The target is a HicB-family antitoxin from a type II toxin-antitoxin system of Bacillota, and the chain shown may be one domain of it. HicB proteins typically neutralise a partner toxin, HicA, that cleaves RNA.

Target sequence: MKKAYKVALIPSEGGYVVYVPAFDGWTQGEDIADALYMATDYIELMGVTKEDQGEIIPEDVPYKAKDGEIESYVCVDFAAYRKKLSNLKVKKTLTIKSWLNDAAEREGINFSRTLEEALIKELKLESPANL

The site combines three kinds of surface. Target strands supply Tyr16, Val17, Trp26, Thr27, Gln28 and Gly29, a partly greasy patch. Target helices supply Asp34, Tyr37, Met38, Asp41, Tyr42, Leu45, Met46, Thr49, Asp52, Gln53, Tyr81 and Leu85, where acids sit among hydrophobic side chains. Loops add Ser12, Glu13, Gly14, Gly15 and Glu30.

The binder is a 73-residue minibinder.

Starting binder sequence: MSIIYSIVQLLAELQEDMKDPKLYKMLKQQEAILMRNAENGRISDGTLRRMAFRLRRIIRFAKKKIKKERKKQ

A model of the two together, with the target as the first chain:
């Protein structure tokens, strides 16, 4: 579910400081586009962190920009962000027997995908399709 | 954990040069969130890496601002 949050962009040397009233939080950006991107990312990260800790995600709150500030809204999607975080990849250094490596390379096997599928099966995170 | 220690070290180096209360508050907020979540063990490694990324962006922004202020003196 998408939500909108009010933000204030404050010009600063090197770009913008961003205030997020609902979270009483701060972030920054190099230009307006970057500042809005970083604000969306800040809010999404804070929201999923609060959920993980059993806390309630704040609703948006009113805010009046001071002179020289730019008012804006950012659109967030906490569920989409959580999915993005869960799909981040980790590098692992492994060893396997050389004959197995050679055979797999000849067949064009995707080592990473094969390892992930095997781990999913070992962890029982999938429903059997043909049972 | 080494990513967390690296960031804490960078924060310590910056605190003595920080005169801007907004940047200081921004850094301390991110540090507190990172330490709380690392201590609780409730947050994924991917999420911790994203928090570290965000903190590095704040530190880079703060260093750039401090550098420009020194050149204008």
């Amino acid at each position: 579910m998408k939500k909108a949050y009010k933000v204030a962009l404050i010009p600063s040397e090197g770009g913008y400081v961003v205030y997020v009233p609902a979270f009483d939080g701060w972030t920054q950006g190099e230009d307006i586009a970057d500042a809005l991107y970083m604000a969306t990312d800040y809010i999404e990260l804070m929201g999923v962190t609060k959920e993980d800790q059993g806390e309630i995600i704040p609703e948006d709150v009113p805010y009046k920009a001071k002179d020289g500030e730019i008012e804006s809204y950012v659109c967030v999607d906490f569920a989409a962000y959580r999915k993005k975080l869960s799909n981040l990849k980790v590098k692992k250094t492994l060893t396997i027997k050389s004959w197995l490596n050679d055979a797999a390379e000849r067949e064009g096997i995707n080592f990473s995908r094969t390892l992930e599928e095997a781990l999913i099966k070992e962890l029982k995170l999938e429903s059997p399709a043909n049972l | 954990m080494s990513i967390i220690y690296s960031i804490v070290q960078l924060l310590a180096e910056l605190q003595e040069d920080m005169k801007d209360p907004k940047l200081y508050k921004m850094l301390k907020q991110q540090e507190a969130i990172l330490m709380r979540n690392a201590e609780n063990g409730r947050i994924s490694d991917g999420t911790l890496r994203r928090m570290a990324f965000r903190l590095r962006r704040i530190i880079r922004f703060a260093k750039k601002k401090i550098k420009k202020e020194r050149k204008k003196q």

Two binder helices and the loop between them face the target. On helix 2, Lys22 and Met26 lay against Trp26, Ile33 met Met46, and Arg36 and Asn37 reached Gln53. Loop residue Ile43 touched Thr49. On helix 3, Arg50, Arg54, Arg57 and Arg60 paired with target acids, Phe61 covered Gly15, Val17 and Gln28, and Lys65 and Lys72 reached the Ser12-Glu13 loop. All of these structures, and every gain, loss or tie reported below, are computational estimates rather than laboratory measurements.

The first mutant carried I33N, on the target-facing side of helix 2. Its predicted affinity fell, and the parent sequence was kept. Ile33 had rested on the target's Met46; with Asn33 the modelled complex lost its confident placement. A likely reason is that a polar amide is a poor partner for a methionine side chain.

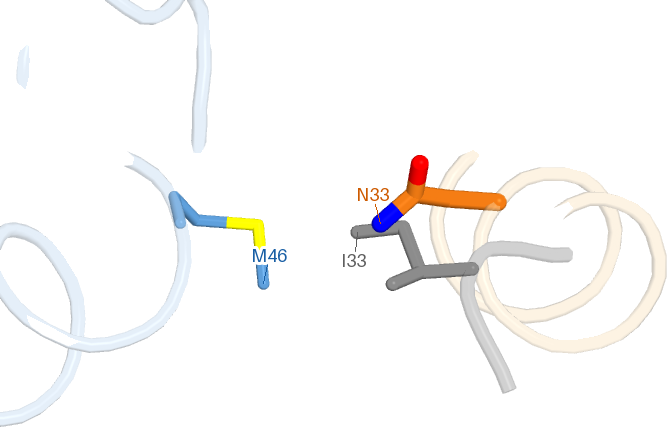
I33N beside target Met46, with the old side chain in gray, the new one in orange and the target in blue. Throughout, dashed lines are the polar contacts of just the one model drawn; the text follows the consensus of the predictions, so the two can differ.

The next mutant carried R42N, in the loop between helices 2 and 3. The predicted effect was neutral, so the parent sequence stayed. Neither Arg42 nor Asn42 held a steady contact with the target, which probably explains the tie. Elsewhere, binder Lys68 came to lie against Glu13.

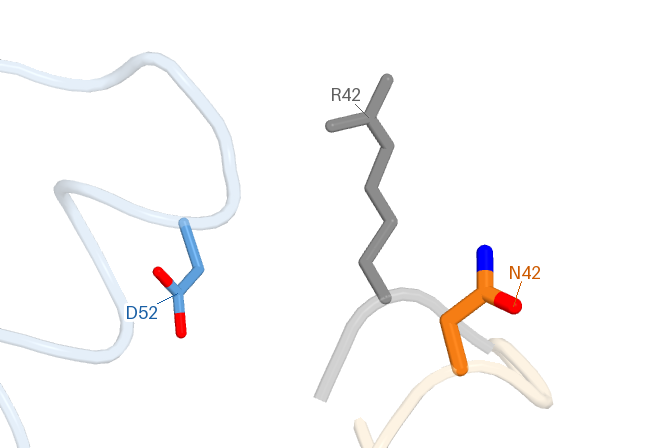
R42N in the binder loop, with target Asp52.

I43S altered the neighbouring part of that loop. This mutant was a poorer predicted binder, and the substitution was not carried forward. Ile43 had sat against the target's Thr49, whereas the model found no reliable pose for the serine version. Serine is smaller and more polar, so the loss of hydrophobic contact is a reasonable inference.

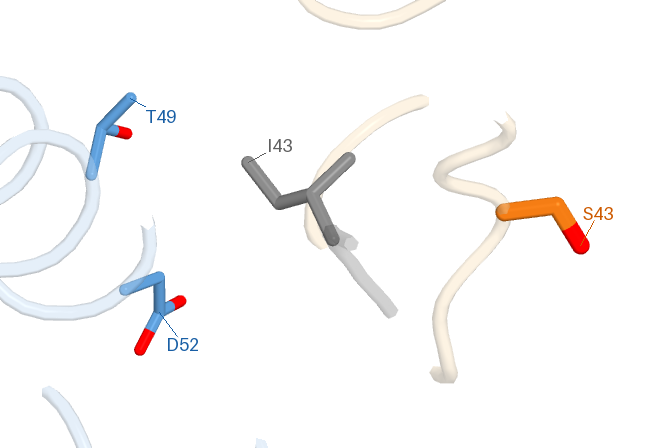
I43S near target Thr49 and Asp52, with the mutant overlaid on the parent's pose.

Q30F + F61S + E69L changed one position on helix 2 and two on helix 3. The combination was inferior by the score, and the parent sequence was retained. Gln30 had only grazed Trp26 and Tyr42, and Glu69 had only grazed Glu13, but Phe61 had covered Gly15, Val17 and Gln28. None of the new residues was placed with confidence. Losing the large aromatic at 61 is the likeliest cause, though the three substitutions were never separated.

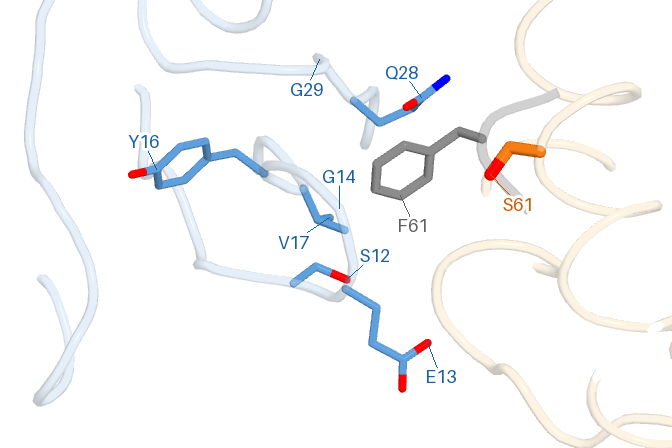
F61S facing target Val17, Gln28, Gly29 and the Ser12-Gly14 loop.

Q30A + D45G + R50E returned to helix 2 and the start of helix 3. Predicted affinity fell sharply, and nothing was kept. Arg50 had hydrogen-bonded to the target's Tyr37, formed a salt bridge with Asp41 and leaned on Leu85; Gln30 and Asp45 had made only marginal contacts. The mutant had no dependable pose. Placing a glutamate opposite Asp41 swaps attraction for repulsion, which may account for much of the fall, but the other two changes cannot be cleared.

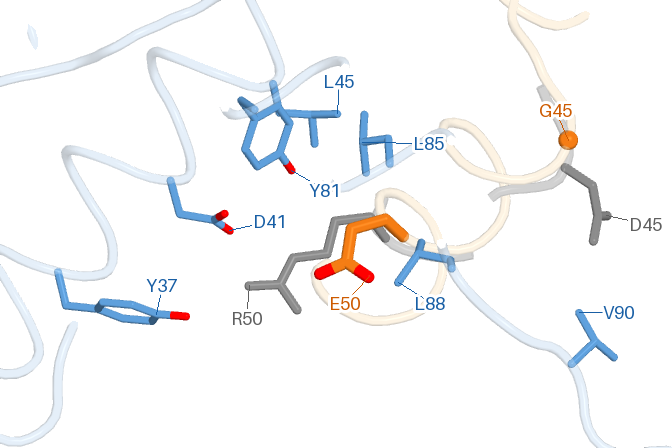
R50E and D45G near target Tyr37, Asp41, Leu85 and Val90.

K22Y + Q30V + R54Y put aromatics at two interface positions and valine at a third. The mutant came out level with the parent sequence, which therefore stayed in place. Tyr22 still covered Trp26 and added Val17. Arg54 had bonded to Thr27, to the backbone of Met38 and to Asp41; Tyr54 gave up that salt bridge but lay against Thr27, Met38 and Tyr42 and hydrogen-bonded to the backbone of Trp26. Val30 found no steady partner. New aromatic contact may have offset the lost charge pairing, although the net result belongs to all three substitutions.

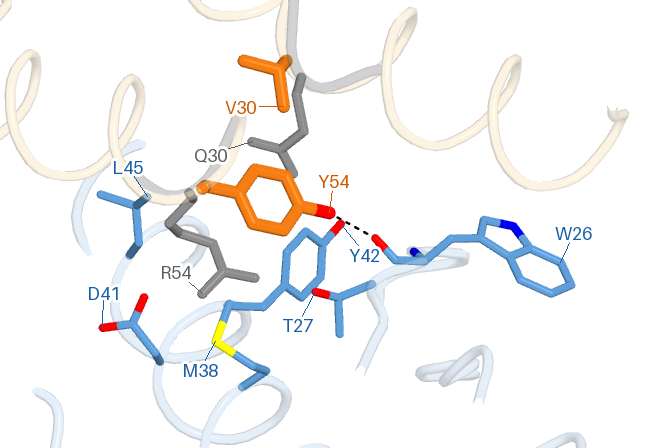
R54Y and Q30V near target Trp26, Thr27, Met38, Asp41 and Tyr42.

Q29N + K65H + K68I touched helix 2 and the far end of helix 3. This mutant was a better predicted binder and became the new parent sequence. Gln29 had bonded to the backbone of Asp24, while Asn29 bonded to Tyr42. His65 kept the hydrogen bond to Ser12 and added contact with Glu13, including a bond to its backbone. Ile68 settled against Glu13, which Lys68 had only skimmed. Arg36 lost its links to Gln53 and Glu55, so the gain did not depend on them. The fuller contact around Glu13 may have helped, but no single substitution can be credited.

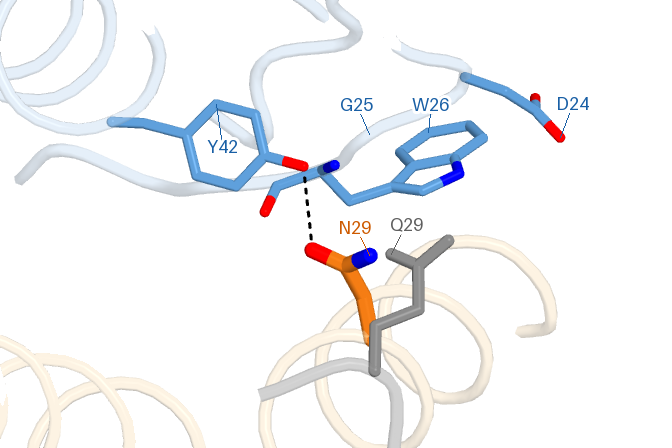
Q29N near target Asp24, Gly25, Trp26 and Tyr42.

R50H tested helix 3 again, this time alone. The predicted effect was negative, and Arg50 was kept. The arginine had held Tyr37 by a hydrogen bond and Asp41 by a salt bridge. His50 bonded to Asp41 and Tyr81 and still rested on Leu85, so it was far from idle. Histidine carries less positive charge than arginine under most conditions, and weaker pairing with Asp41 is the probable cost.

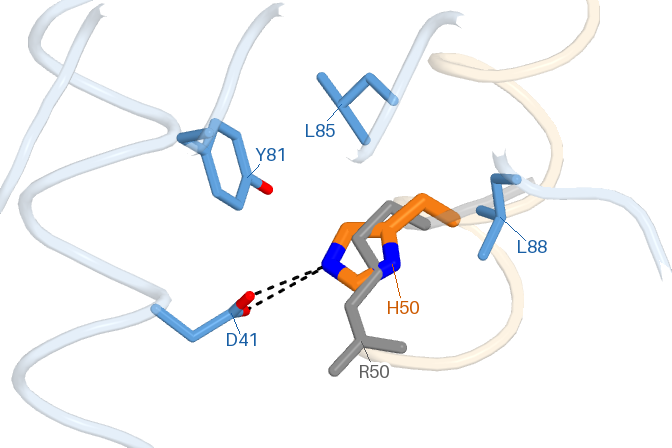
R50H near target Asp41, Tyr81 and Leu85, with the old binder overlaid on the mutant's pose.

K25Q + R54I + K72L removed three positive charges, one on helix 2 and two on helix 3. The mutant was inferior by the score, and the parent sequence stood. Gln25 still lay on Trp26, as Lys25 had. Ile54 touched Asp41 and Leu45 but could not replace arginine's hydrogen bonds or its salt bridge with Asp41, and Leu72 lost the salt bridge between Lys72 and Glu13. The missing charge pairs are a plausible cause, shared between positions 54 and 72.

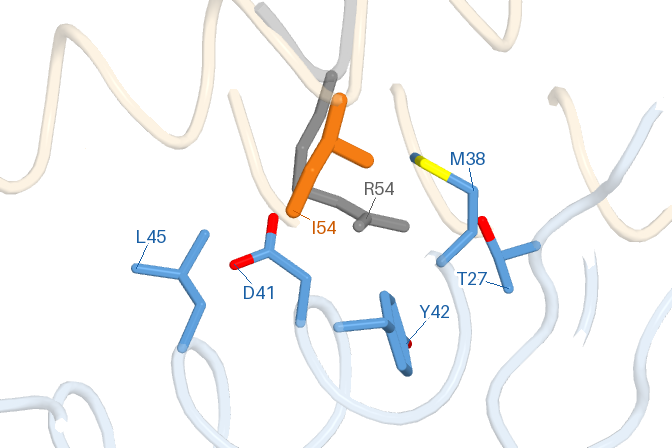
R54I near target Thr27, Met38, Asp41, Tyr42 and Leu45.

K22D + K25E + N40D added acids to helix 2 and the loop that follows it. Predicted affinity dropped steeply, and all three substitutions were set aside. Lys22 had lain against Ile10 and Trp26, Lys25 against Trp26, and Asn40 had just brushed Gln53. The model no longer offered a trustworthy pose. Replacing two lysines with acids beside a target that is itself rich in acids may be the problem, but this mutant cannot show which change mattered.

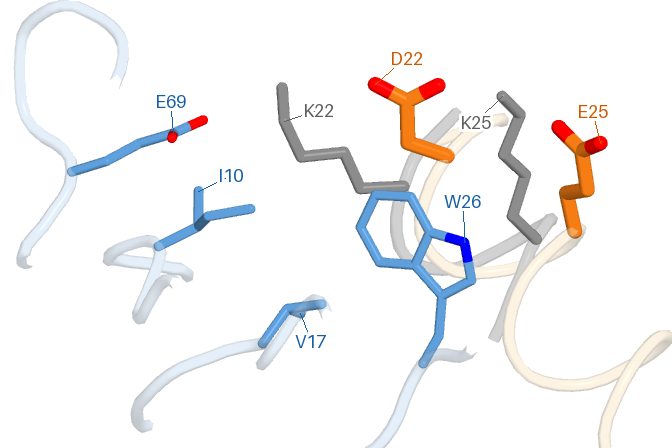
K22D and K25E near target Ile10, Val17 and Trp26, with the mutant overlaid on the parent's pose.

T47V + M51L + K64N altered three helix 3 positions. There was no meaningful predicted change, so the parent sequence was retained. Val47 and Leu51 both rested on Leu45, where Thr47 and Met51 had made lighter contact, while Asn64 touched Gly14 less than Lys64 had. The first two swaps suit a hydrophobic neighbour, and the likely reading is that small gains and losses cancelled.

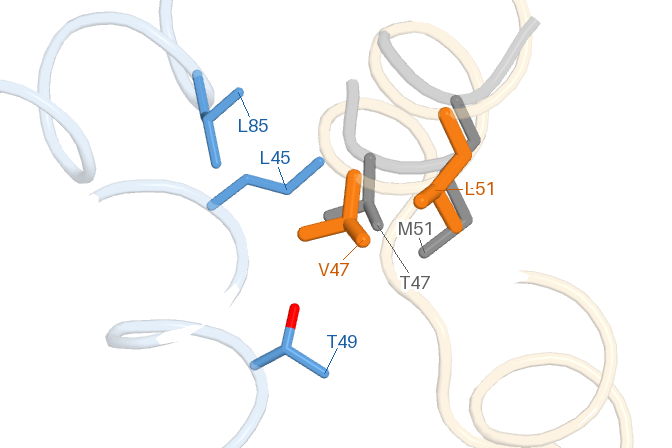
T47V and M51L near target Leu45, Thr49 and Leu85.

K25Q + R36K + I58L made three conservative changes, two on helix 2 and one on helix 3. The mutant was superior by the score and replaced the parent sequence. The contacts do not readily explain why. Gln25 lost its steady hold on Trp26, Lys36 touched Gln53 more lightly than Arg36 had, and Leu58 covered Gln28 just as Ile58 had. Phe61 gained contact with Gly29, while Lys22 lost Ile10 and Leu23 lost Val17. The credit has to stay with the set.

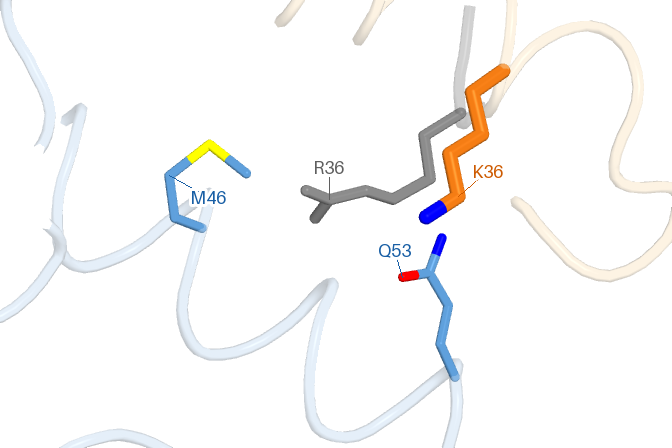
R36K near target Met46 and Gln53.

F53L + R54L + K64R acted at three points along helix 3. The mutant was a far poorer predicted binder, and none of the changes was kept. Phe53 had made slight contact with Met38, Arg54 had held Thr27, Asp41 and the backbone of Met38, and Lys64 had rested on Gly14. No confident pose survived. Leucine at 54 cannot form a salt bridge with Asp41, which is a likely contributor, but the three effects remain tangled.

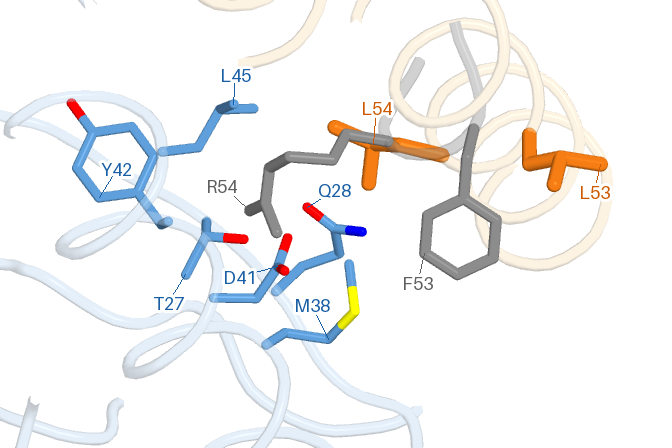
R54L and F53L near target Thr27, Met38, Asp41 and Tyr42, with the mutant overlaid on the parent's pose.

Q30Y + R57Y + L58H changed helix 2 and two adjacent helix 3 positions. Predicted affinity fell heavily, and the parent sequence was kept. Arg57 had paired with Asp34 and covered Met38, Leu58 had covered Gln28, and Gln30 had only skimmed Trp26. The new side chains had no reliable placement. Tyrosine cannot replace the positive charge facing Asp34, which may be part of the reason; the share of each substitution is unknown.

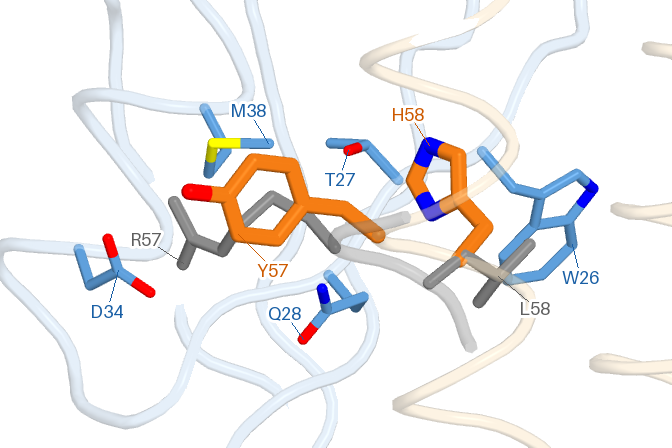
R57Y and L58H near target Gln28, Asp34 and Met38.

L58F tested that helix 3 position alone. Predicted affinity fell, and Leu58 stayed. Phe58 actually touched more of the target, reaching Trp26 and Thr27 as well as Gln28. Around it, however, Lys22 lost Trp26, Met26 lost Thr27, and Arg50 exchanged its bond to Tyr37 for one to Tyr81. The larger ring probably crowded its neighbours.

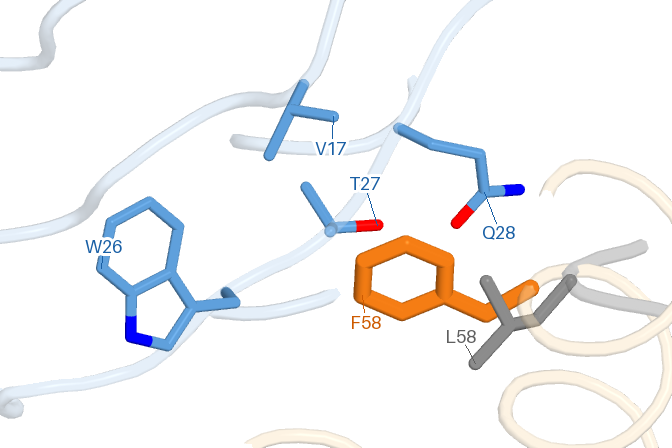
L58F near target Val17, Trp26, Thr27 and Gln28.

N40D returned to the loop after helix 2, now as a single substitution. The predicted effect was positive, and Asp40 joined the parent sequence. Asn40 had barely met the target's Gln53, whereas Asp40 hydrogen-bonded to it. Arg42 now bonded to the backbone of Gln53 and lay against its side chain, and Ile43 touched it too. The gain likely reflects this tighter polar cluster around Gln53.

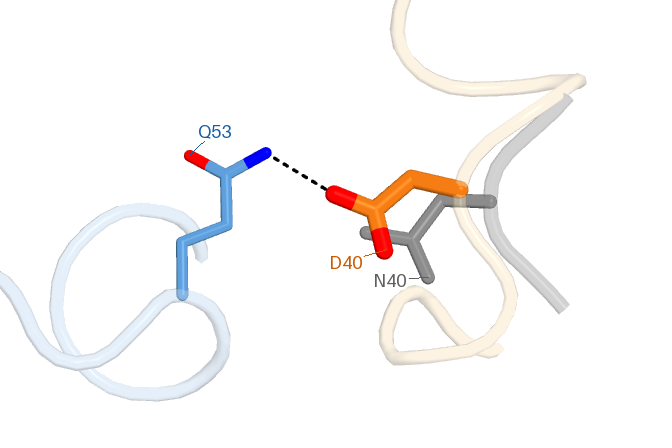
N40D beside target Gln53.

K22D + Q30N + N37M changed three positions along helix 2. The mutant scored about the same as the parent sequence, which was kept. Asp22 exchanged Trp26 for Ile10, Asn30 gained a hydrogen bond to the backbone of Trp26, and Met37 gave up Asn37's bond to Gln53 for contact with Thr49. Arg50 also lost its bond to Tyr37. The tie probably reflects gains and losses in balance.

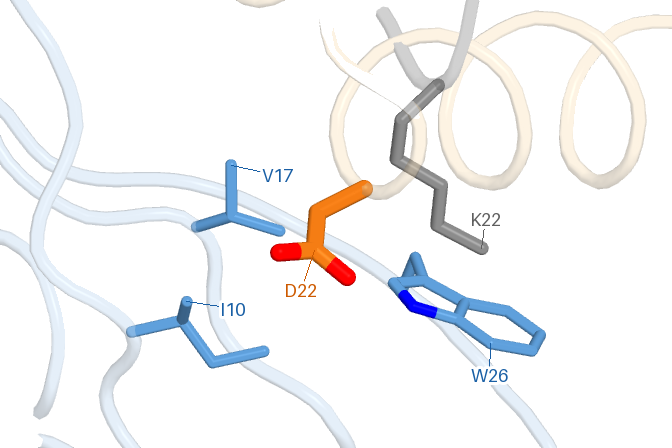
K22D near target Ile10, Val17 and Trp26.

I33E revisited the helix 2 position facing Met46. It made no clear difference to the prediction, and Ile33 remained. In this parent sequence Ile33 only lightly touched Met46, and Glu33 did the same. With so little contact to lose, a tie is unsurprising, even though asparagine had been unfavourable there in the starting design.

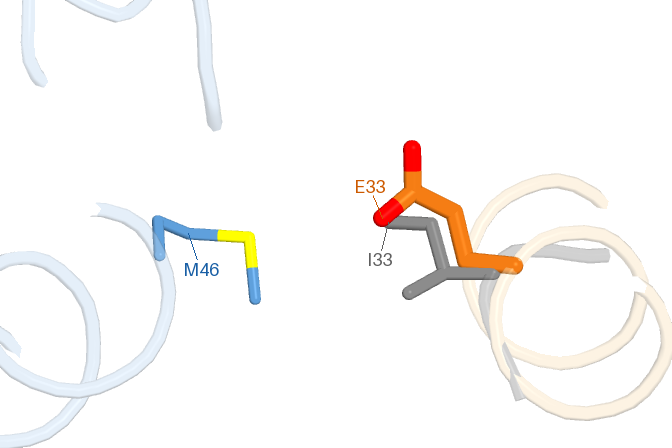
I33E beside target Met46.

The best design was therefore the parent sequence that already held N40D. It differs from the start by Q29N + K65H + K68I, K25Q + R36K + I58L, and N40D, and it is a far better predicted binder than the starting design.

Final binder sequence: MSIIYSIVQLLAELQEDMKDPKLYQMLKNQEAILMKNAEDGRISDGTLRRMAFRLRRLIRFAKKHIKIERKKQ

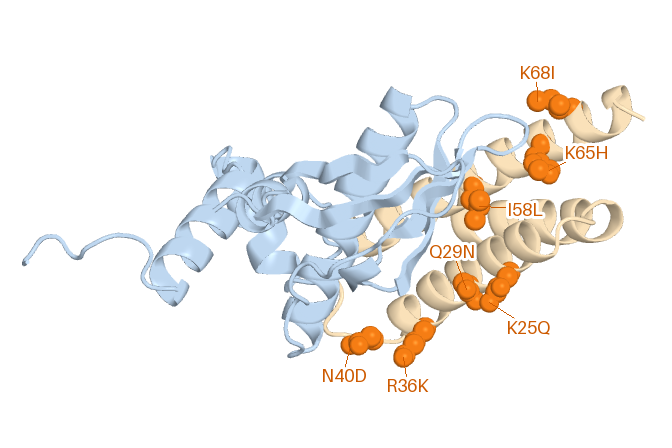
The whole final complex, with the target in pale blue, the binder in pale orange and the side chains that differ from the start as orange spheres.

Taken together, the predictions favor a binder that answers this target's acids with positive charge. Arg50 is the clearest case: histidine alone was worse, and a mutant containing glutamate was much worse. Arg54 bonds to Thr27 and Asp41, and mutants carrying isoleucine or leucine there did poorly; tyrosine was tolerated in one combination, so arginine is favored but not strictly required. Arg57 facing Asp34 and Arg60 facing Glu30 follow the same logic, though 57 was changed only within a group and 60 never.

The strand patch calls for hydrophobic cover of the right size. Phe61 spans Gly15 to Val17 and Gln28 to Gly29, and its one replacement, serine, came in a losing group. At 58, leucine is a sound choice and phenylalanine appears too large. Met26 lies on Val17, Trp26 and Thr27 and is worth keeping, although it was never tested.

In the loop, Asp40 is favored for its bond to Gln53, and Ile43 is preferred over serine. Arg42 had no steady role at first but joined the Gln53 cluster once Asp40 was present, so its early tolerance of asparagine may no longer hold. Near Glu13, the combination of His65, Ile68 and Lys72 looks favorable, without proof of what each contributes.

Other positions leave more room. Valine at 47 and leucine at 51 were tolerated together, and glutamate at 33 was tolerated in the later background. Position 30 was never tested alone, so its preference is open. What the predictions advise against is placing acid opposite Asp41, trading the arginines at 50 and 54 for residues that cannot pair with it, and judging a substitution by the number of its own contacts, since L58F gained contacts and still lost ground.